A lone arginine stood out among the aspartates and glutamates on a mostly helical face of the target, a dynein light chain from Oomycota. The binder was an antibody Fv, numbered here sequentially along each chain. Every structure described was computed, and every judgment about binding came from those predictions, with nothing measured.

Target sequence: DEVSAIVQDAVLSVLEGNVYDNAKANDWVNMVTNACTEDLRRLCPNFKYIVTCYVRQRKGAGLEVSSGAYWDEKSDGSCTVSWENATIAAVLYVYGLAI

Starting design: VH: EVQLVESGGVLVKPGGSLKLSCAASGFEFKYHWMSWVRQTPEKRLEWVATITYFGRATYYTDDVKGRFTVSRDNARNNLFLQMSHLRSEDTGIYYCSRLSRLVGIQFWGRGTTLTVSS VL: DIQMTQSPTSLSVSVGETVTITCRISENIDNKLAWYQQKEGKSPQLLVYAANYLKDGVPSRFSGSGSGTQYSLKINSLQSEDFGNYYCQHYYNESWTFGGGTKVEIK

Predicted starting complex, target first:
């Protein structure tokens, strides 16, 4: 859907073609999350959004992430996007909570 | 590898109509806004039209509004530009482009040449 | 309407020289500005985005700077493959306007 396209676009715009660089990773995370929230606000202003972005170097160390929510399943929703290239792994969680 | 291949550019008389096509490959087409940009014989670049992920919104530069229509087919990875009432000022190379609101134009196609002349 | 003025229109320079190209915009565009290079006979290619971020694979001799209404592209120690046309472009507020271009050619 359009939420997934917004998130994928932001991730690809910032991360595609880059090699992991610890000095830049914080900038990348902020750029992706800011772009997502800006575009999501325009898509549907009747929602509150939470965007969480995890960026890590692909070096074999594991990372497990879990999240939970108590909400109205009829009106609230979430989207998870995973992306990686040769040196970078990213996961984004987007939550939309109806106002 | 991202590839954008335009086609359909020809010699057309003023007042004529023409549809340009762009075949996209090497990326998930539906995840990107797409644009048409033209380059005049004087080498100026002019944005023409932009279309969002699913075509819910389209944007046009002022001098083509009402004459040009941008569209896309996400199932076949095609971008189109339908042009009518062509003028000599529309002459140029038309580029298909992949657009990001964060970055601008990330990738440009090869271009297709439109000549509008008597 | 956002107006853009790119200068200079042309430069005649030698390999090894430093080149600066300037783009002035009529209003603040929140650093949503890109620079493109077009070599003779080729399509344009992205060099810099968001005013000062270098696209991956672009040589470090290129850099972007500026904010608000004035932005610059700098080429340190210009190489023979750097000759061509350069364009700035804003992508602010659903508008995608290009500067008039700068031709960088061999002295």
């Amino acid at each position: 859907d359009e939420v997934s396209a917004i998130v994928q676009d932001a991730v690809l715009s910032v991360l595609e073609g880059n090699v992991y660089d610890n000095a830049k990773a914080n900038d990348w995370v902020n750029m992706v999350t800011n772009a997502c929230t800006e575009d999501l606000r325009r898509l549907c202003p009747n929602f509150k959004y939470i965007v969480t972005c995890y960026v890590r170097q692909r070096k074999g160390a594991g990372l497990e992430v879990s999240s939970g929510a108590y909400w109205d399943e009829k009106s609230d929703g979430s989207c998870t996007v995973s992306w990686e290239n040769a040196t970078i792994a990213a996961v984004l969680y987007v939550y939309g909570l109806a106002i | 590898e991202v590839q954008l291949v335009e086609s359909g550019g020809v010699l057309v008389k003023p007042g004529g109509s023409l549809k340009l096509s762009c075949a996209a490959s090497g990326f998930e087409f539906k995840y990107h806004w797409m644009s048409w940009v033209r380059q005049t014989p004087e080498k100026r670049l002019e944005w023409v039209a932009t279309i969002t992920y699913f075509g819910r919104a389209t944007y046009y530069t002022d001098d083509v509004k009402g004459r040009f229509t941008v569209s896309r087919d996400n199932a076949r990875n095609n971008l189109f530009l339908q042009m009518s009432h062509l003028r000599s000022e529309d002459t140029g190379i038309y580029y298909c482009s992949r657009l990001s609101r964060l970055v601008g134009i990330q990738f440009w196609g090869r271009g297709t040449t439109l000549t509008v002349s008597s | 309407d956002i107006q853009m003025t790119q200068s200079p229109t042309s430069l005649s320079v030698s390999v090894g020289e430093t080149v600066t190209i300037t783009c002035r915009i009529s209003e603040n565009i929140d650093n949503k500005l890109a620079w493109y290079q077009q070599k003779e006979g080729k399509s344009p290619q992205l060099l810099v985005y968001a005013a000062n971020y270098l696209k991956d694979g672009v040589p470090s001799r290129f850099s972007g700077s500026g904010s608000g209404t004035q932005y610059s592209l700098k080429i340190n120690s210009l190489q023979s493959e750097d000759f061509g046309n350069y364009y700035c472009q804003h992508y602010y507020n659903e508008s995608w306007t290009f500067g008039g271009g700068t031709k960088v050619e061999i002295k």

In the starting model, heavy Y31 and H32 in CDR-H1 and heavy Y53, F54 and R56 in CDR-H2 lay along the target's N-terminus and first helix. CDR-H3 spanned target S13 and E16 on one side and target A35 and D39, in the second helix, on the other. The light chain met target G17, N18 and M31, as well as the lone arginine, R42. Each mutant was compared with its parent, the best design up to that point.

Heavy Y31S was predicted to weaken binding greatly. The tyrosine had rested against target A5 and Q8, and with serine the model could no longer place the antibody reliably. Serine kept a hydroxyl but probably lacked the reach and flat surface to cover this stretch of helix.

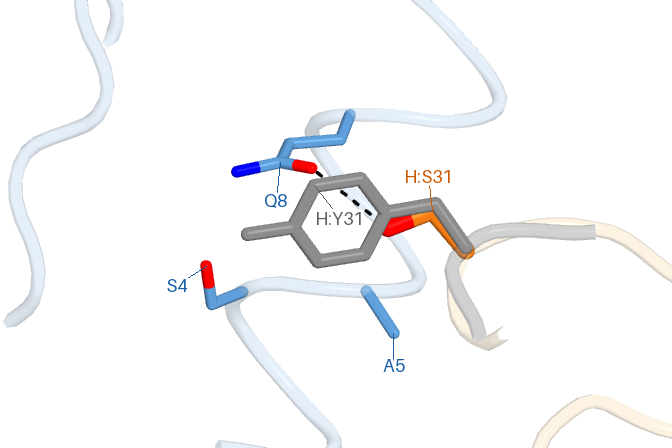
Heavy Y31S beside target S4, A5 and Q8, with the old side chain in gray, the new one in orange and target residues in blue. Only one of the repeated predictions is pictured each time, with dashes for its possible hydrogen bonds; the discussion ignores those that don't recur across predictions.

Light E94A made the antibody much less likely to bind, by the model. The CDR-L3 glutamate had formed a salt bridge with target R42, which a methyl group could not replace. No dependable complex emerged, suggesting that pairing the site's positive charge mattered.

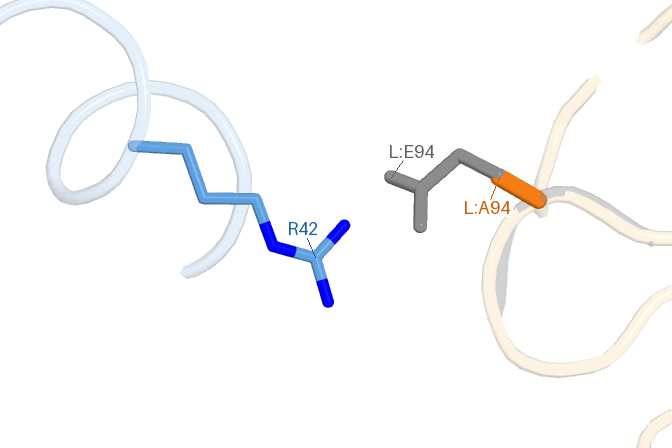
Light E94A near target R42, with the mutant overlaid on the parent's pose.

Heavy R101E was predicted to impair binding severely. This CDR-H3 arginine had paired with target D39 while sitting close to the like charge of target R42. Glutamate might have suited R42, but the mutant had no trustworthy placement. The likely reading was that turning the attraction to D39 into repulsion outweighed any relief.

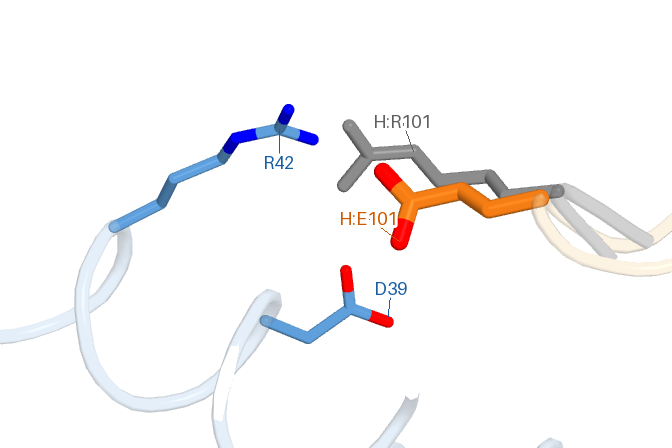
Heavy R101E superimposed on the parent's pose, with target D39 and R42.

Heavy K30W was predicted to strengthen binding. The CDR-H1 lysine had only grazed target A5, whereas tryptophan packed against it. An alanine leaves a shallow nonpolar patch on a helix, and the broad indole plausibly covered it well. The gain came even though heavy Y31 lost its contact with target A5 and heavy L102 lost its own with target A10. This mutant became the parent.

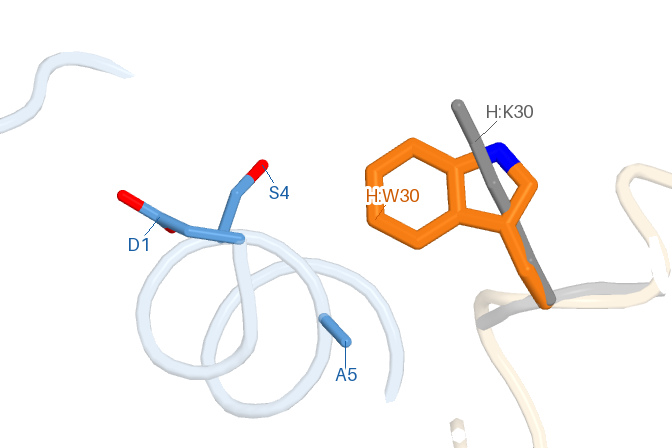
Heavy K30W with target D1, S4 and A5.

With heavy R98H, predicted binding was far weaker. The arginine, at the base of CDR-H3, had made a salt bridge to target E16 in the loop after the first helix. Histidine is shorter and mostly uncharged at neutral pH, so it probably could not maintain that pair, and the docking became uncertain.

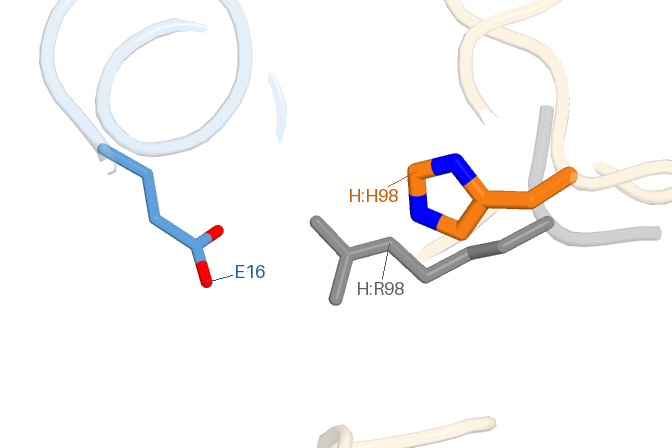
Heavy R98H next to target E16.

Light E94R was also predicted to impair binding greatly. It replaced the acidic partner of target R42 with another positive charge, and the model found no convincing arrangement. Since alanine had fared badly too, loss of the salt bridge was the simplest shared explanation, with repulsion a possible extra cost.

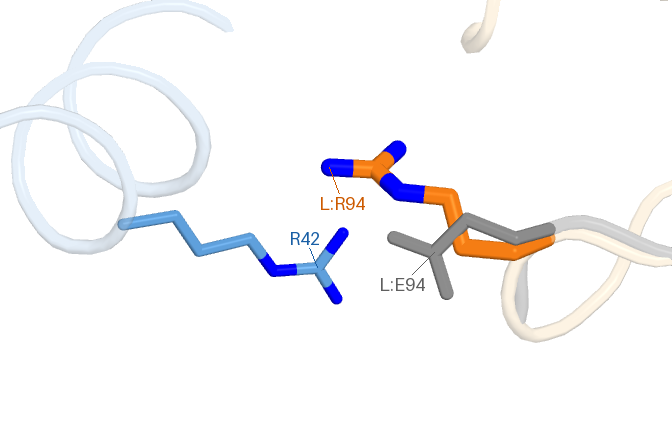
Light E94R and target R42, shown with the mutant laid over the parent's pose.

Heavy W30F was predicted to weaken binding. Phenylalanine only brushed target A5, where tryptophan had packed. Heavy Y31 regained its contact with that alanine, but this apparently did not make up for the smaller ring.

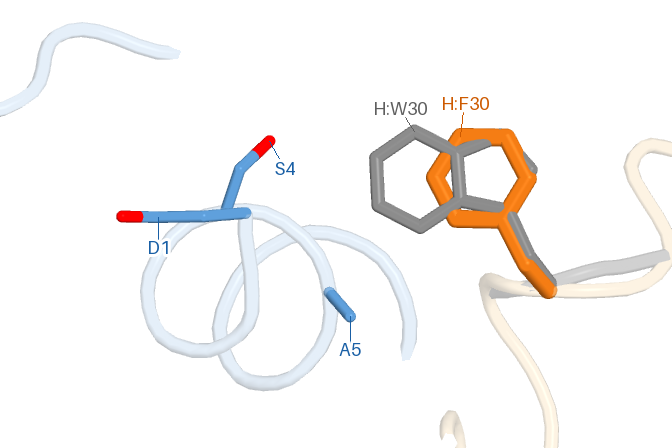
Heavy W30F alongside target D1, S4 and A5.

The heavy W30Y mutant was likewise less likely to bind than the parent, by the model. Tyrosine scarcely reached target A5, much like lysine and phenylalanine before it. The series suggested that the position needed the extent of the indole, beyond mere aromatic character, and tryptophan stayed.

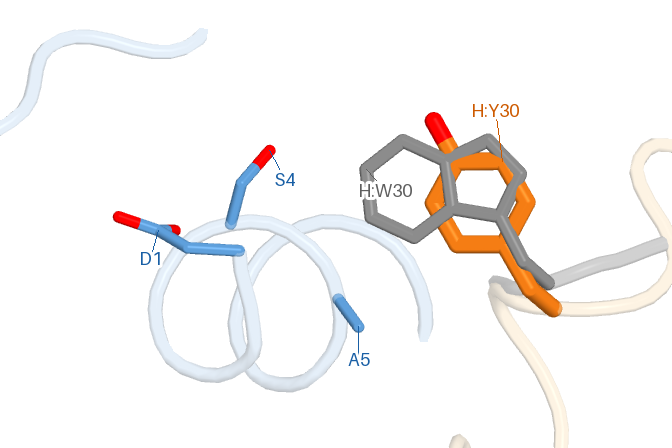
Heavy W30Y near target D1, S4 and A5.

Heavy Y31K + heavy L99G was predicted to weaken binding sharply. In the parent, heavy Y31 packed against target Q8 and hydrogen-bonded to it, while heavy L99 made only glancing contact with target D9. The double mutant could not be placed with confidence. Losing the ring could have been enough, but glycine might also have loosened CDR-H3, and the two effects were not separated.

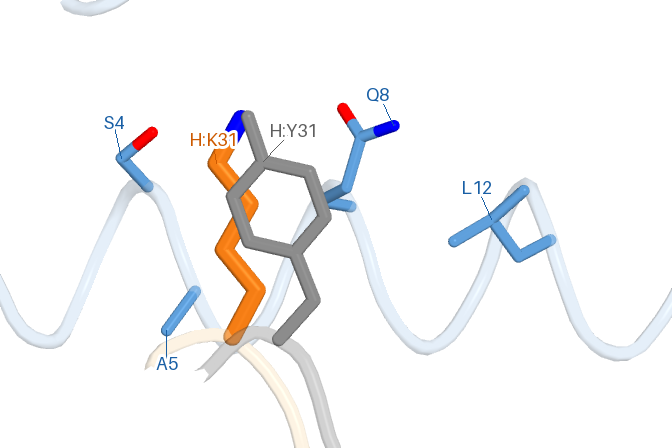
Heavy Y31K with target S4, A5, Q8 and L12.

Heavy S100N left the antibody far less likely to bind, by the model. The serine had hydrogen-bonded to target S13, which heavy L102 and V103 also pressed against. Asparagine can form hydrogen bonds too, yet it gave no reliable complex, perhaps because its larger side chain did not fit these close quarters.

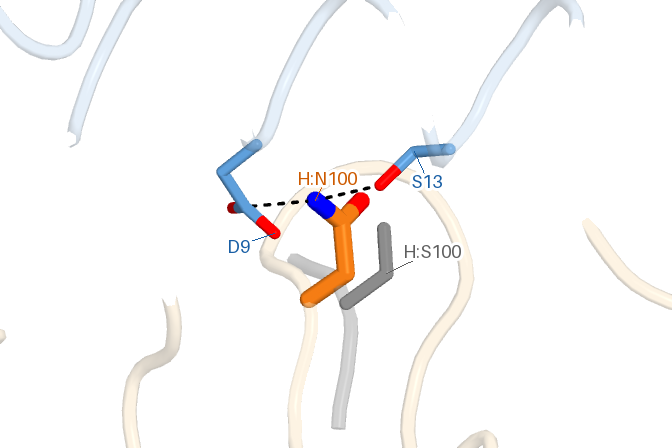
Heavy S100N beside target D9 and S13.

For heavy S100D, the prediction was again a severe impairment of binding. The hydroxyl that had bonded to target S13 was gone, and the antibody's position was unresolved. A negative charge near target D9 may have hurt, but the result with neutral asparagine pointed to size or hydrogen-bond geometry as the common problem.

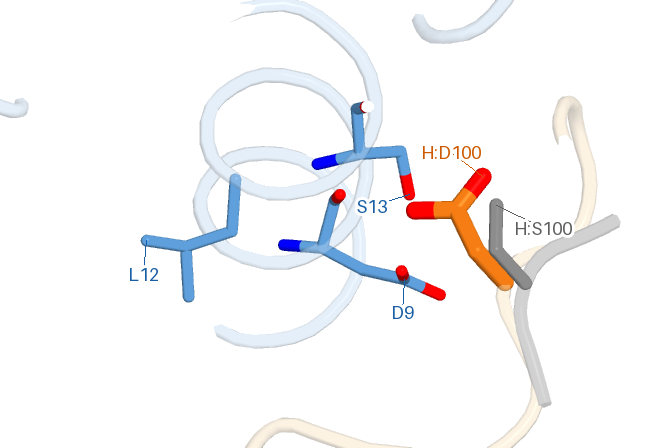
Heavy S100D overlaid on the parent's pose, with target D9, L12 and S13.

Heavy Y53F + light K32I was predicted to impair binding greatly. Heavy Y53 had lain across target E2, A5, I6 and D9 and hydrogen-bonded to D9, while light K32 in CDR-L1 had been at the edge of contact with target E38. The mutant yielded no credible binding mode. Each substitution removed a polar group near a target carboxylate, so either or both could have been responsible.

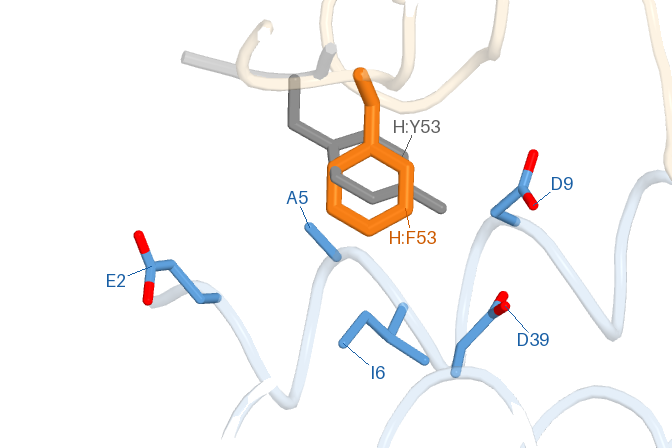
Heavy Y53F among target E2, A5, I6, D9 and D39.

Heavy Y31M made binding much less likely, by the model. It removed the tyrosine that packed and hydrogen-bonded at target Q8, and no firm placement remained. Hydrophobic bulk alone therefore seemed insufficient, as a hydroxyl alone had with serine. Tyrosine's advantage may have been a rigid, flat ring with a polar tip.

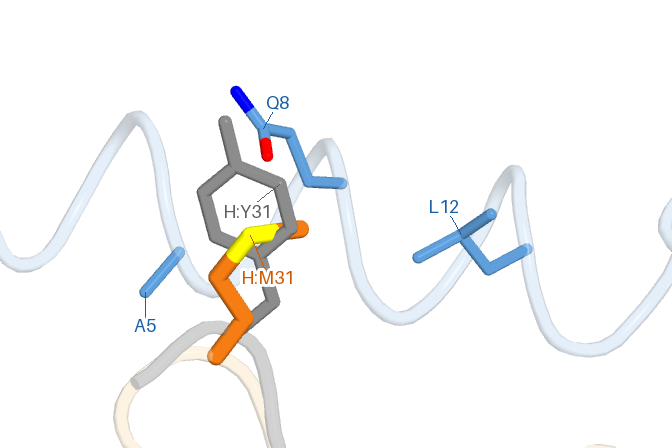
Heavy Y31M next to target A5, Q8 and L12.

Heavy Q106R was predicted to improve binding. The CDR-H3 glutamine had only skimmed target L12 and S13, whereas arginine donated a hydrogen bond to the backbone of S13. Its extra length probably brought the carbonyl within reach, and its charge would have suited the acidic surface. The substitution joined heavy K30W in the parent.

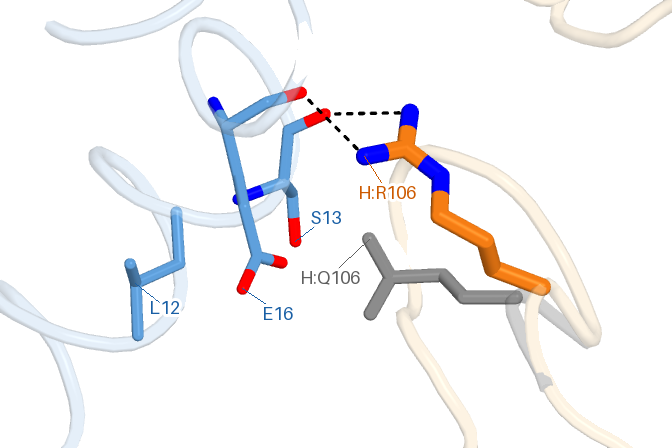
Heavy Q106R with target L12, S13 and E16.

Light Y53R + light D56Y was predicted to strengthen binding. In CDR-L2, the new arginine kept the old tyrosine's packing against target M31 and added a salt bridge to target D27. Light D56 had touched target G17, and its larger replacement lay against target N18 and V19 instead. A salt bridge between light K32 and target E38, present in the parent, was lost. Both the new charge pair and the broader loop coverage were plausible gains, but neither was tested alone. The two substitutions were carried forward together.

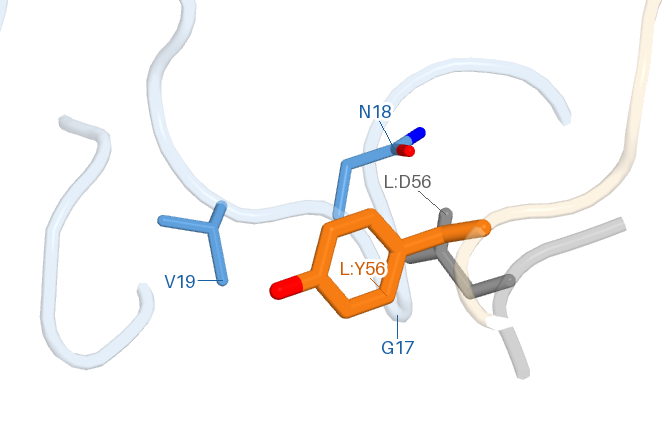
Light D56Y beside target G17, N18 and V19.

Heavy Y31G was predicted to weaken binding greatly. Tyrosine had covered target Q8 and L12 in this parent, while glycine made only marginal contact with target A5 and D9. Heavy E28 and W30 picked up contacts with target Q8, and heavy F107 with target E16, but heavy R106 lost the salt bridge it had by then formed with E16. The rearrangement suggested that removing the ring disturbed the interface beyond CDR-H1, and the parent was kept.

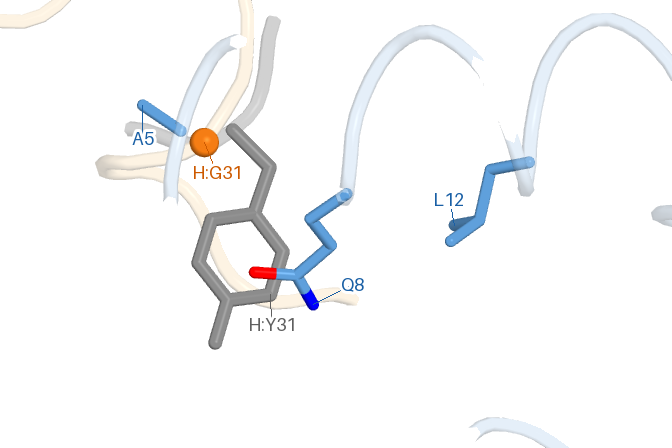
Heavy Y31G near target A5, Q8 and L12.

The best design overall carried heavy K30W + heavy Q106R + light Y53R + light D56Y. By the model, it was far more likely to bind than the starting antibody, and its interface was predicted with confidence.

Final design: VH: EVQLVESGGVLVKPGGSLKLSCAASGFEFWYHWMSWVRQTPEKRLEWVATITYFGRATYYTDDVKGRFTVSRDNARNNLFLQMSHLRSEDTGIYYCSRLSRLVGIRFWGRGTTLTVSS VL: DIQMTQSPTSLSVSVGETVTITCRISENIDNKLAWYQQKEGKSPQLLVYAANRLKYGVPSRFSGSGSGTQYSLKINSLQSEDFGNYYCQHYYNESWTFGGGTKVEIK

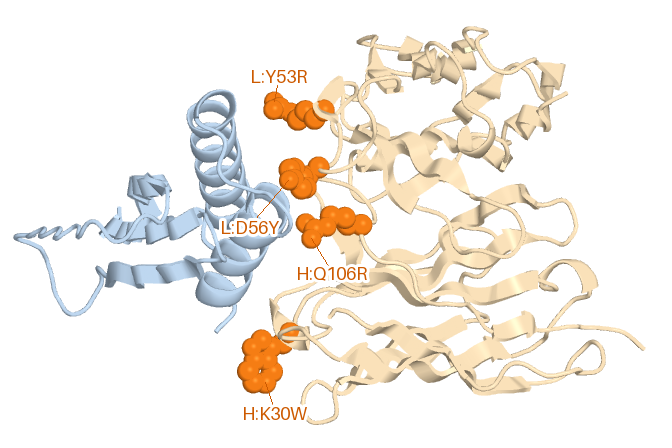
The whole final complex, with the target in pale blue, the binder in pale orange and the side chains that differ from the start as orange spheres.

Taken together, the predictions favored large aromatic side chains along the target's first helix. Heavy position 31 needed its tyrosine over target Q8 and L12, and neither small residues nor methionine could stand in. Tryptophan was the best residue tried at heavy position 30, although its packing on target A5 was no longer among the final model's main contacts, which left that explanation tentative. Heavy Y53 covered the helix and hydrogen-bonded to target D9, but it was never changed alone. Opposite target S13, the model preferred the small hydroxyl of heavy S100 to an amide or a carboxylate.

Around that core, the predictions favored complementary charges: arginine at heavy 98 and 106 for target E16, arginine at heavy 101 for target D39, and glutamate at light 94 for target R42. They also favored light R53 and Y56 as a pair, the arginine against target D27 and M31 and the tyrosine against the target's N18 and V19 loop. The changes to avoid, by the model, were removing the ring at heavy 31, enlarging heavy 100, and removing or reversing the charge at heavy 98, heavy 101 or light 94. The predicted gains came where a longer or broader side chain extended a modest contact and left those anchors in place.